Interviewer: What are we starting from?

The target is a gammaproteobacterial ribonuclease P protein component: MPVKQAFSSEVRLLTADDFTQVFQNGCCKAGDNAFLLLARHNQLEQPRLGLVIAKKQLKRAVDRNRVKRIARESFRHQLQALAGVDVVVLCRSGAFGLDKAEIRHHMNRLFDKIVRLNNP

The starting minibinder is: DDLDDLLEEIIEAFKEKSKIAKSIDDPEFRKEADKLFKHFLKDVLNFLDDDDDDDDDDEDDEEFIEELRAMLNEFKREFKKLVRKYRRRSNRQ

Here is the predicted structure of the unmutated complex.
């Protein structure tokens, strides 16, 4: 199964239409108090990741960027298992105040759950 | 929290669209509904992901929530009008 190795535009949800497809045609979700992951099957060979991190959830840019980096890290670890899946990560109020290790723990657990739900 | 609740309401609106589109079973409804939902989501994502300055950040969390809720409410009104249009059309034939 061919998966592109770069985190370029090919593995990112880029447009409102891309996000709309995940929201409308979602096949599964995984969430906790910090994050919500929505997924849908795409008709591509590679996975794609989109991030929705409202300023009001995390008011500091450094905190938003930390979540983005860790989400991309977790996604990258699962590229093969997520082949053909679009995932949107939404930040929730419970993400406030989490440190790097806590964010990683939440993110890895939720991506693992998405992988299992898409591998019946 | 109010923002978490609003985001859930937005997600639920997309699920409701899917259900209603199945019920109406009309390609033109689906096309118009798709366009309306895409425009709405684009506006929401731009609003949520706004990286403009926080110079007018004077602790207006309530204004942020109220603006997002107003966007959602107007969208719900527009979608309701669209559904009524196609429900009446469906009933005639």
């Amino acid at each position: 199964m061919p998966v592109k190795q770069a985190f370029s535009s090919e593995v990112r949800l880029l447009t409102a239409d891309d996000f709309t497809q995940v929201f409308q045609n979602g096949c599964c979700k995984a969430g906790d108090n910090a994050f919500l992951l929505l997924a849908r099957h795409n008709q591509l060979e590679q996975p794609r990741l989109g991030l929705v991190i409202a300023k009001k959830q995390l008011k500091r840019a450094v905190d938003r960027n930390r979540v983005k980096r860790i989400a991309r890290e977790s996604f990258r670890h699962q590229l093969q298992a997520l082949a053909g899946v679009d995932v949107v990560v939404l930040c929730r109020s419970g993400a406030f105040g989490l440190d790097k290790a806590e964010i990683r723990h939440h993110m890895n657990r939720l991506f693992d759950k998405i992988v299992r739900l898409n591998n019946p | 929290d109010d923002l978490d609740d609003l985001l859930e309401e937005i997600i639920e609106a997309f699920k409701e669209k899917s259900k209603i589109a199945k019920s109406i079973d009309d390609p033109e409804f689906r096309k118009e509904a798709d366009k309306l939902f895409k425009h709405f989501l684009k506006d929401v994502l731009n609003f949520l992901d706004d990286d403009d300055d926080d110079d007018d950040d004077d602790e207006d969390d309530e204004e942020f929530i109220e603006e997002l809720r107003a966007m959602l409410n107007e969208f719900k009104r527009e979608f309701k009008k669209l559904v009524r249009k196609y429900r009446r059309r469906s009933n005639r034939q």

Designer: The binder's first helix lays I11 and F14 against target F23, while its D4 hydrogen-bonds to target Q57 and S93. Its second helix rests L41 and L45 on target F19, and its third meets target K56 through D61 and F64. These structures, like every shift in binding we discuss, come from computation, not measurement.

Interviewer: What does the binder mutation pair L45M+F64L do?

Designer: It ranks far worse. Binder L45 sits against target F19 and V52, and binder F64 against target K56, but the mutant cannot be placed reliably. This step alone cannot apportion the blame.

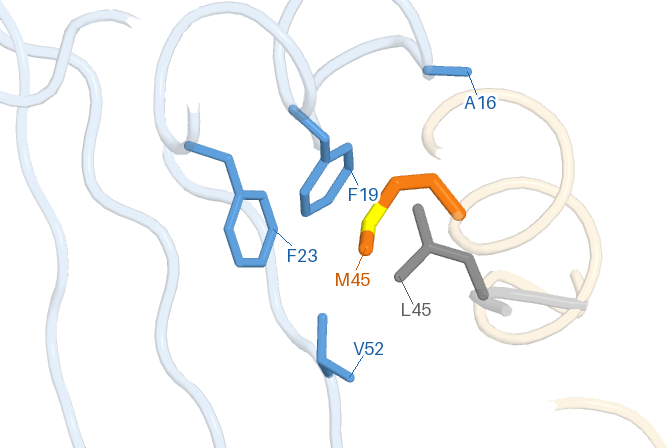
L45M near target F19 and V52, with the old side chain gray, the new one orange and target residues blue. Each close-up shows one of several predicted models, with close polar atoms joined by dashes; only those that persist from model to model count as bonds in the text.

Interviewer: And F64Y?

Designer: Predicted affinity holds about steady, so F64 stays. Tyrosine leans on target K56 just as phenylalanine does, which suggests the ring does the work and the hydroxyl adds little.

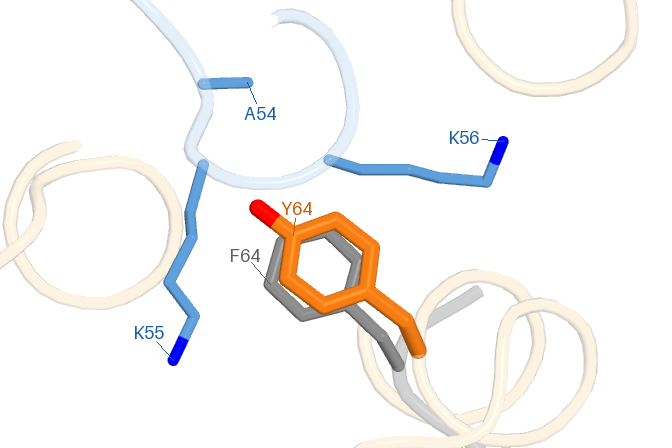
F64Y beside target A54, K55 and K56.

Interviewer: What about L41A?

Designer: It ranks about the same. Leucine, in the second helix, reaches target F19, T20 and F23, whereas alanine reaches only T20. The contacts don't explain why that loss costs so little. Leucine remains.

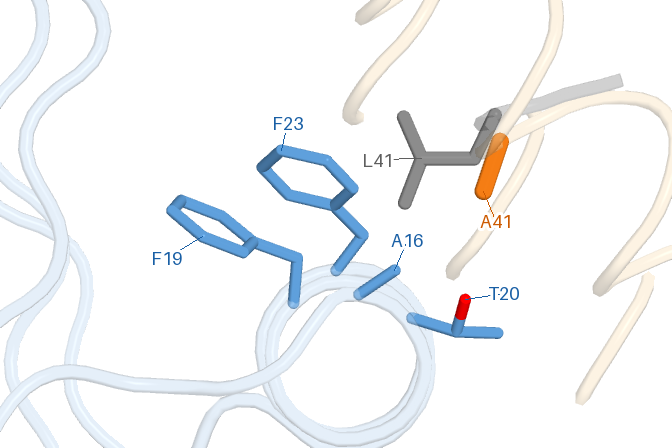
L41A with target F19, T20 and F23.

Interviewer: How does D34V+L45F fare?

Designer: Computed binding goes down sharply. Binder D34 only grazes target Q24, while L45 has a hydrophobic seat on target F19 and V52. With both replaced, the binder's position becomes uncertain.

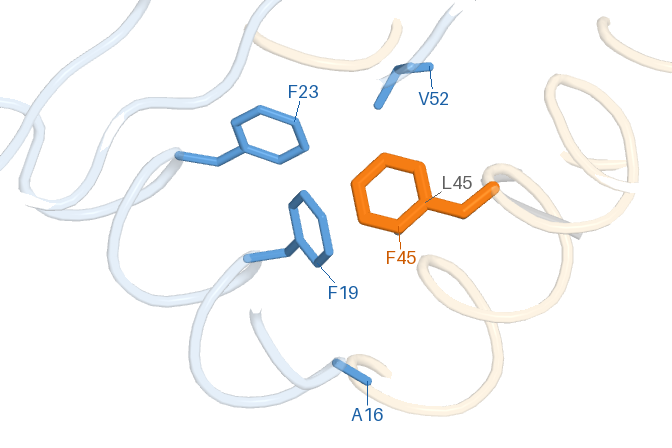
L45F near target F19, F23 and V52.

Interviewer: And F64W?

Designer: It is predicted to bind more weakly. The original ring lies against target K56, and no dependable arrangement emerges with tryptophan. Since tyrosine is tolerated, the larger double ring may be too bulky.

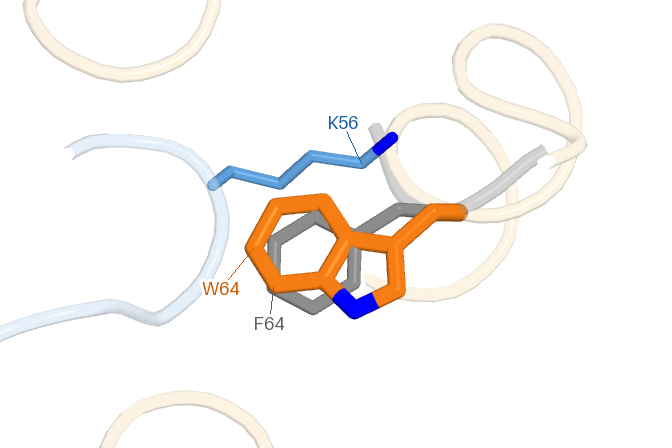
F64W beside target K56.

Interviewer: What happens with L45F alone?

Designer: It ranks far worse, so it does damage without D34V. Leucine's fit against target F19 and V52 gives way to an unresolved complex. A rigid aromatic ring probably has the wrong shape for this spot.

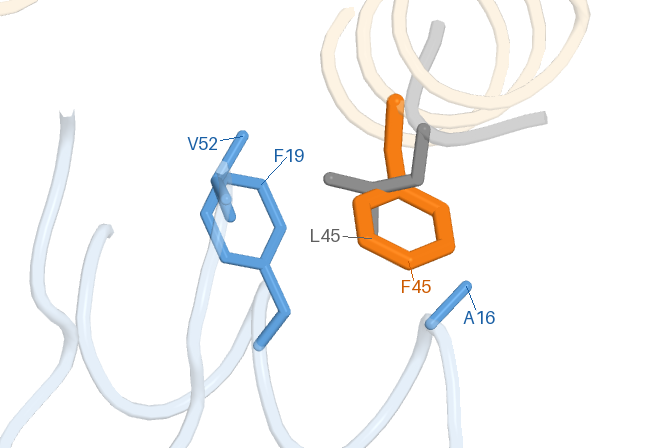
L45F with target A16, F19 and V52.

Interviewer: What comes of E59M?

Designer: Predicted affinity rises, and the mutation enters the working design. The glutamate, in a binder loop, has no lasting partner on the target, while M59 makes a backbone hydrogen bond to target K56. Removing a charge from this very acidic loop may help it settle.

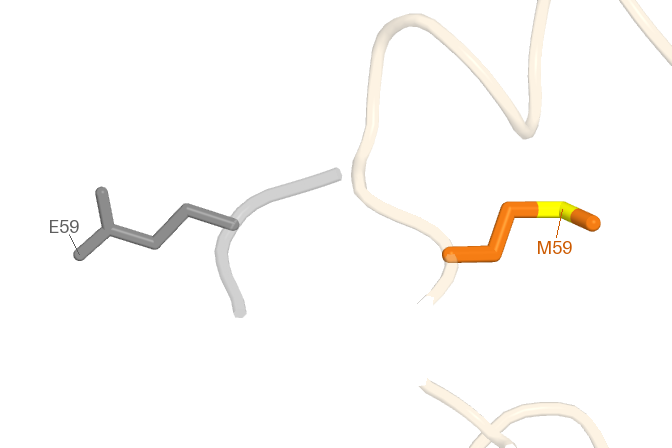
E59M, with the old binder laid onto the new pose and no target residue near enough to draw.

Interviewer: And L41M?

Designer: It is predicted to boost binding greatly, and it joins E59M in the working design. Methionine keeps target F19 and F23 and trades T20 for A16, while binder F14 picks up T20. Alanine's neutral result suggests leucine contributes little here, and the longer, flexible methionine may fit the aromatic patch more closely.

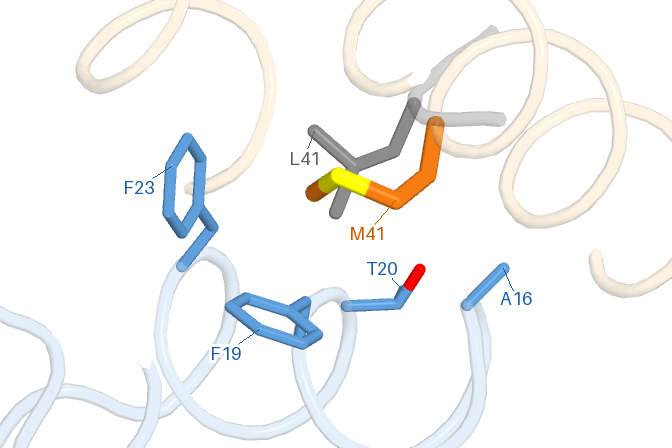
L41M with target A16, F19, T20 and F23.

Interviewer: What does D4Y do?

Designer: Predicted affinity falls steeply. The aspartate, early in the first helix, hydrogen-bonds to target Q57 and to S93, including its backbone. Tyrosine rests on target L36 and R92 but loses those bonds, and a new one from binder D1 to target S93 apparently cannot compensate.

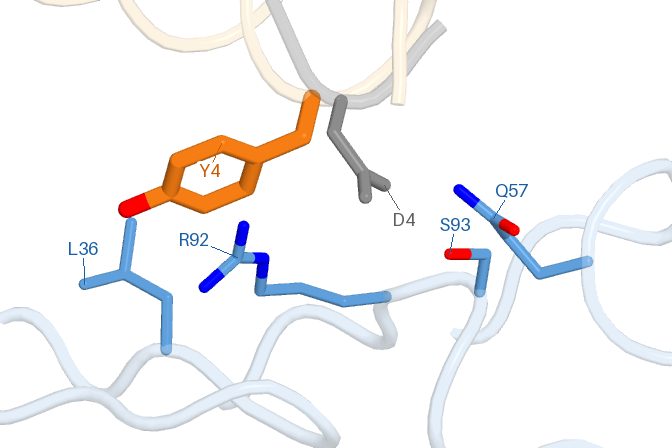
D4Y among target L36, Q57, R92 and S93.

Interviewer: How about S18D+F37L?

Designer: The pair ranks far worse. Both original residues lie against target Q24. Aspartate adds a hydrogen bond to it, but leucine only brushes it, and binder K22 loses its bond to target N25. The new charge, the lost ring or both could be responsible.

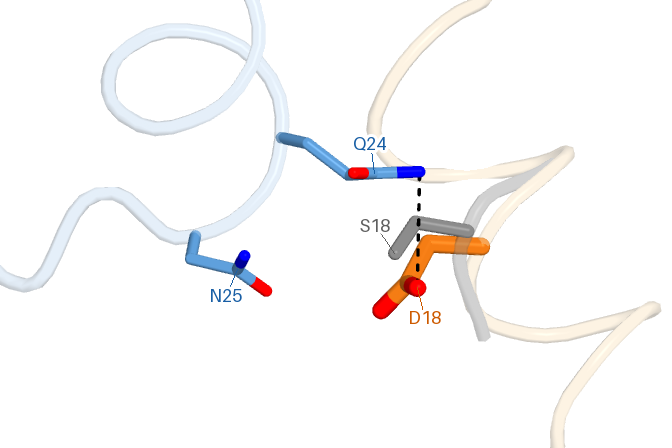
S18D beside target Q24 and N25.

Interviewer: And K38R?

Designer: Computed binding is essentially unchanged, so lysine stays. Either side chain lies against target D17 from the second helix, and both offer the positive charge that suits an acidic neighbor.

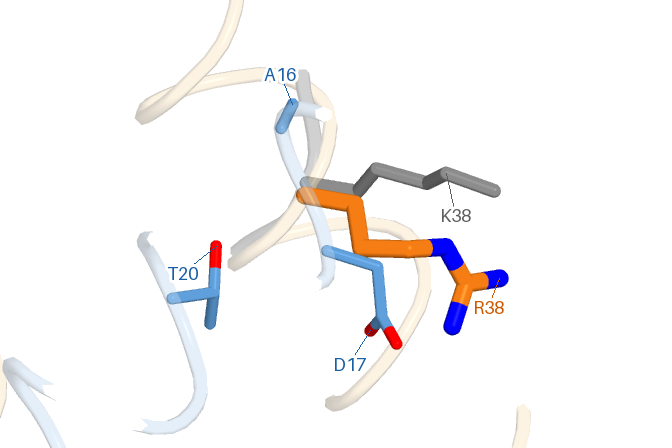
K38R near target A16, D17 and T20.

Interviewer: What about D51E?

Designer: The rank hardly moves, and it isn't carried forward. The loop aspartate forms a salt bridge with target R64, whereas glutamate merely skims target K55. That bridge seems dispensable.

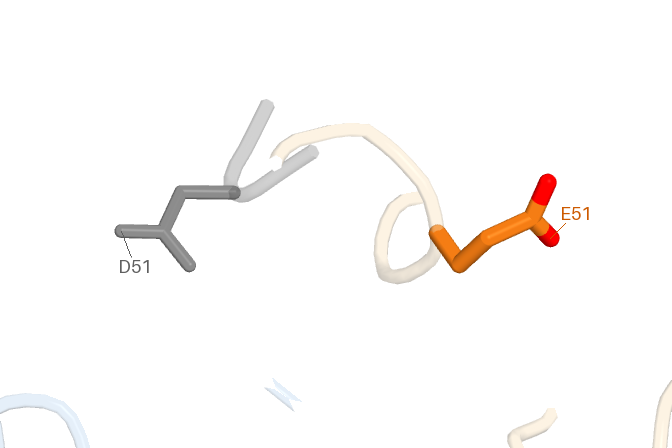
D51E, with the old binder laid onto the new pose and no target residue within drawing range.

Interviewer: How does F37M turn out?

Designer: Predicted affinity stays about level, and F37 is retained. Methionine covers target Q24 as phenylalanine does, so an aromatic ring doesn't appear essential at this second-helix position.

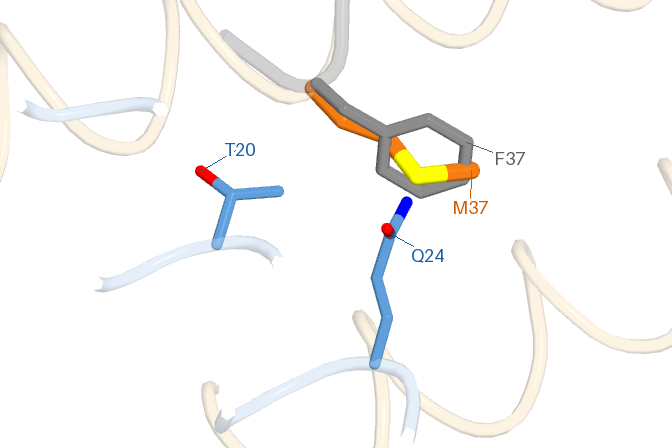
F37M with target T20 and Q24.

Interviewer: And L45M on its own?

Designer: It is predicted to diminish binding severely. Leucine sits on target F19 in the working design, and methionine leaves no trustworthy placement. With phenylalanine also ranking poorly, I infer that leucine's compact, branched shape matters beyond its hydrophobicity.

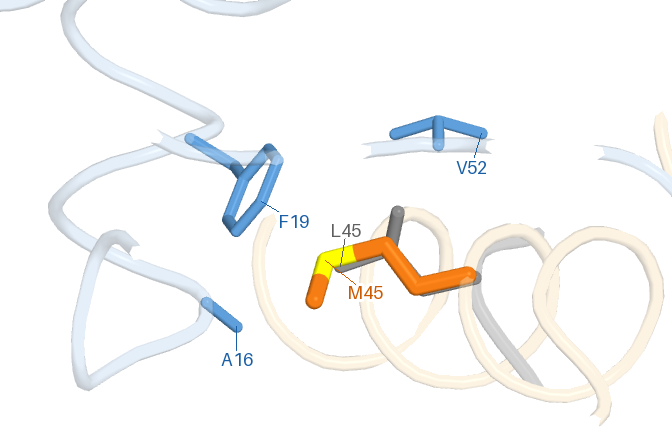
L45M near target A16, F19 and V52.

Interviewer: What does F14Q do?

Designer: It is predicted to bind much more weakly. The first-helix ring spans target T20, F23 and Q24, and with glutamine the binder finds no clear resting place. A polar amide is probably a poor substitute against target F23.

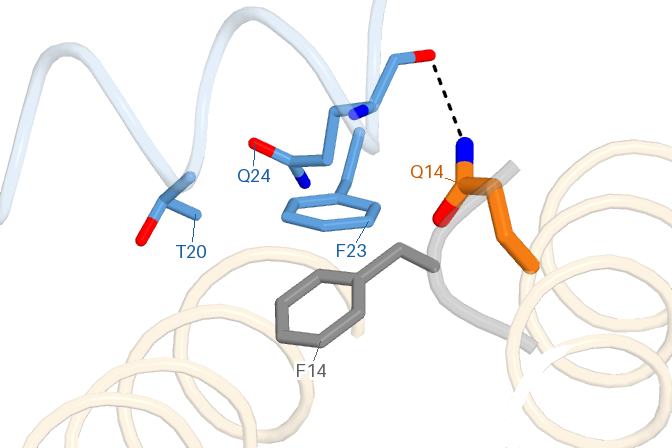
F14Q with target T20, F23 and Q24.

Interviewer: And D1H+D57E?

Designer: The pair ranks about the same and is set aside. At the binder's tip, D1 leans on target S93, which histidine scarcely reaches. At loop position 57, neither acid has a consistent target partner. Both sites look peripheral.

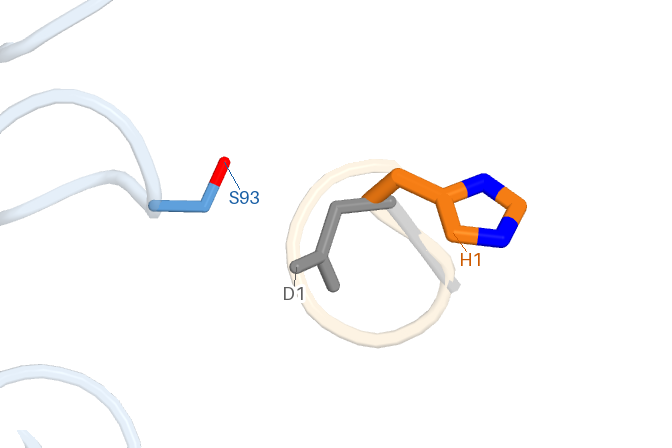
D1H beside target S93.

Interviewer: What about D51E+D60T?

Designer: Computed binding shows no real change, so neither is kept. Binder position 51 again gives up its bridge to target R64, and position 60 only glances off target K56 with either residue. The loop seems tolerant at these spots.

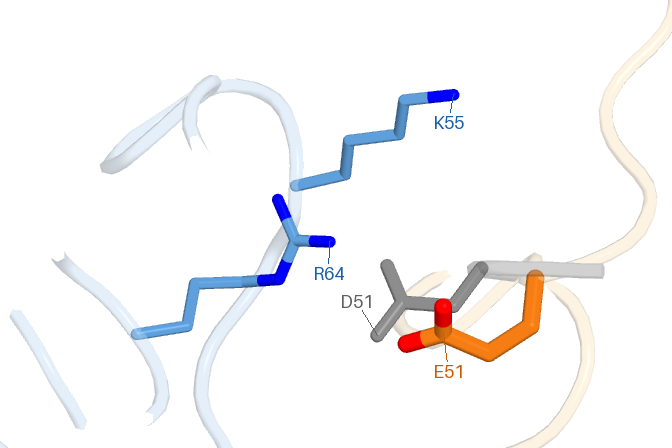
D51E with target K55 and R64.

Interviewer: And S18T+D50G?

Designer: It ranks better, and both mutations enter the working design. Threonine keeps serine's contact with target Q24 and adds a hydrogen bond, while loop position 50 stays at the fringe of target K55. Binder M41 gains target T20 as binder F14 lets go of T20 and Q24. Neither mutation can claim the credit alone, and S18D also bonds to Q24 in a pair that ranks far worse.

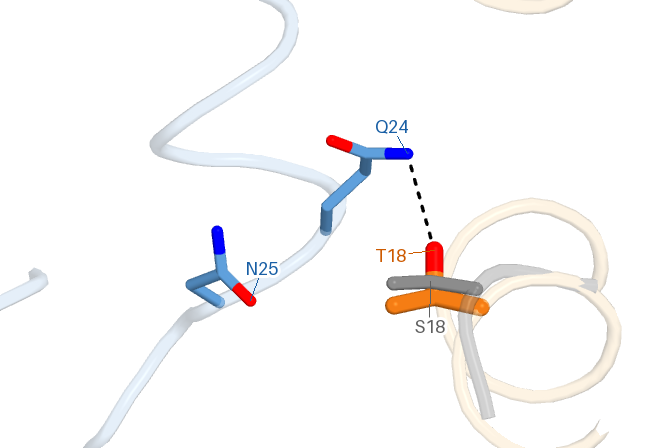
S18T beside target Q24 and N25.

Interviewer: Which design comes out best overall?

Designer: The one carrying S18T+L41M+D50G+E59M, which ranks far better than the start and has a confidently modelled interface.

Its sequence is: DDLDDLLEEIIEAFKEKTKIAKSIDDPEFRKEADKLFKHFMKDVLNFLDGDDDDDDDDMDDEEFIEELRAMLNEFKREFKKLVRKYRRRSNRQ

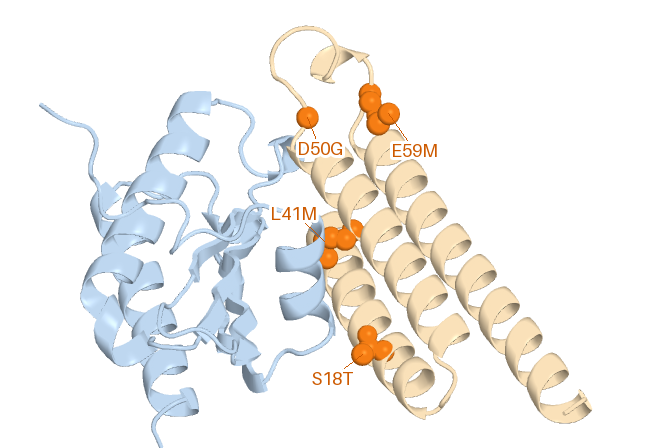
The final complex, with the target pale blue, the binder pale orange and the changed side chains as orange spheres.

Interviewer: So what does this target want from a binder?

Designer: The predictions favor hydrophobic side chains fitted closely to target F19, F23 and V52: phenylalanine at binder position 14, methionine at 41 and leucine at 45. They also favor aspartate at 4, hydrogen-bonding to target Q57 and S93.

Around that core, target Q24 accepts phenylalanine or methionine at binder position 37, and target D17 accepts lysine or arginine at 38. Near target K56, phenylalanine or tyrosine serves at 64, and methionine is preferred to glutamate at 59. Threonine at 18 and glycine at 50 are supported only as a pair.

The predictions argue against methionine or phenylalanine at 45, glutamine at 14, tyrosine at 4, tryptophan at 64 and the combination S18D+F37L. Being hydrophobic is not enough here, since the leucine-to-methionine swap that greatly raises predicted affinity at 41 greatly lowers it one helical turn away.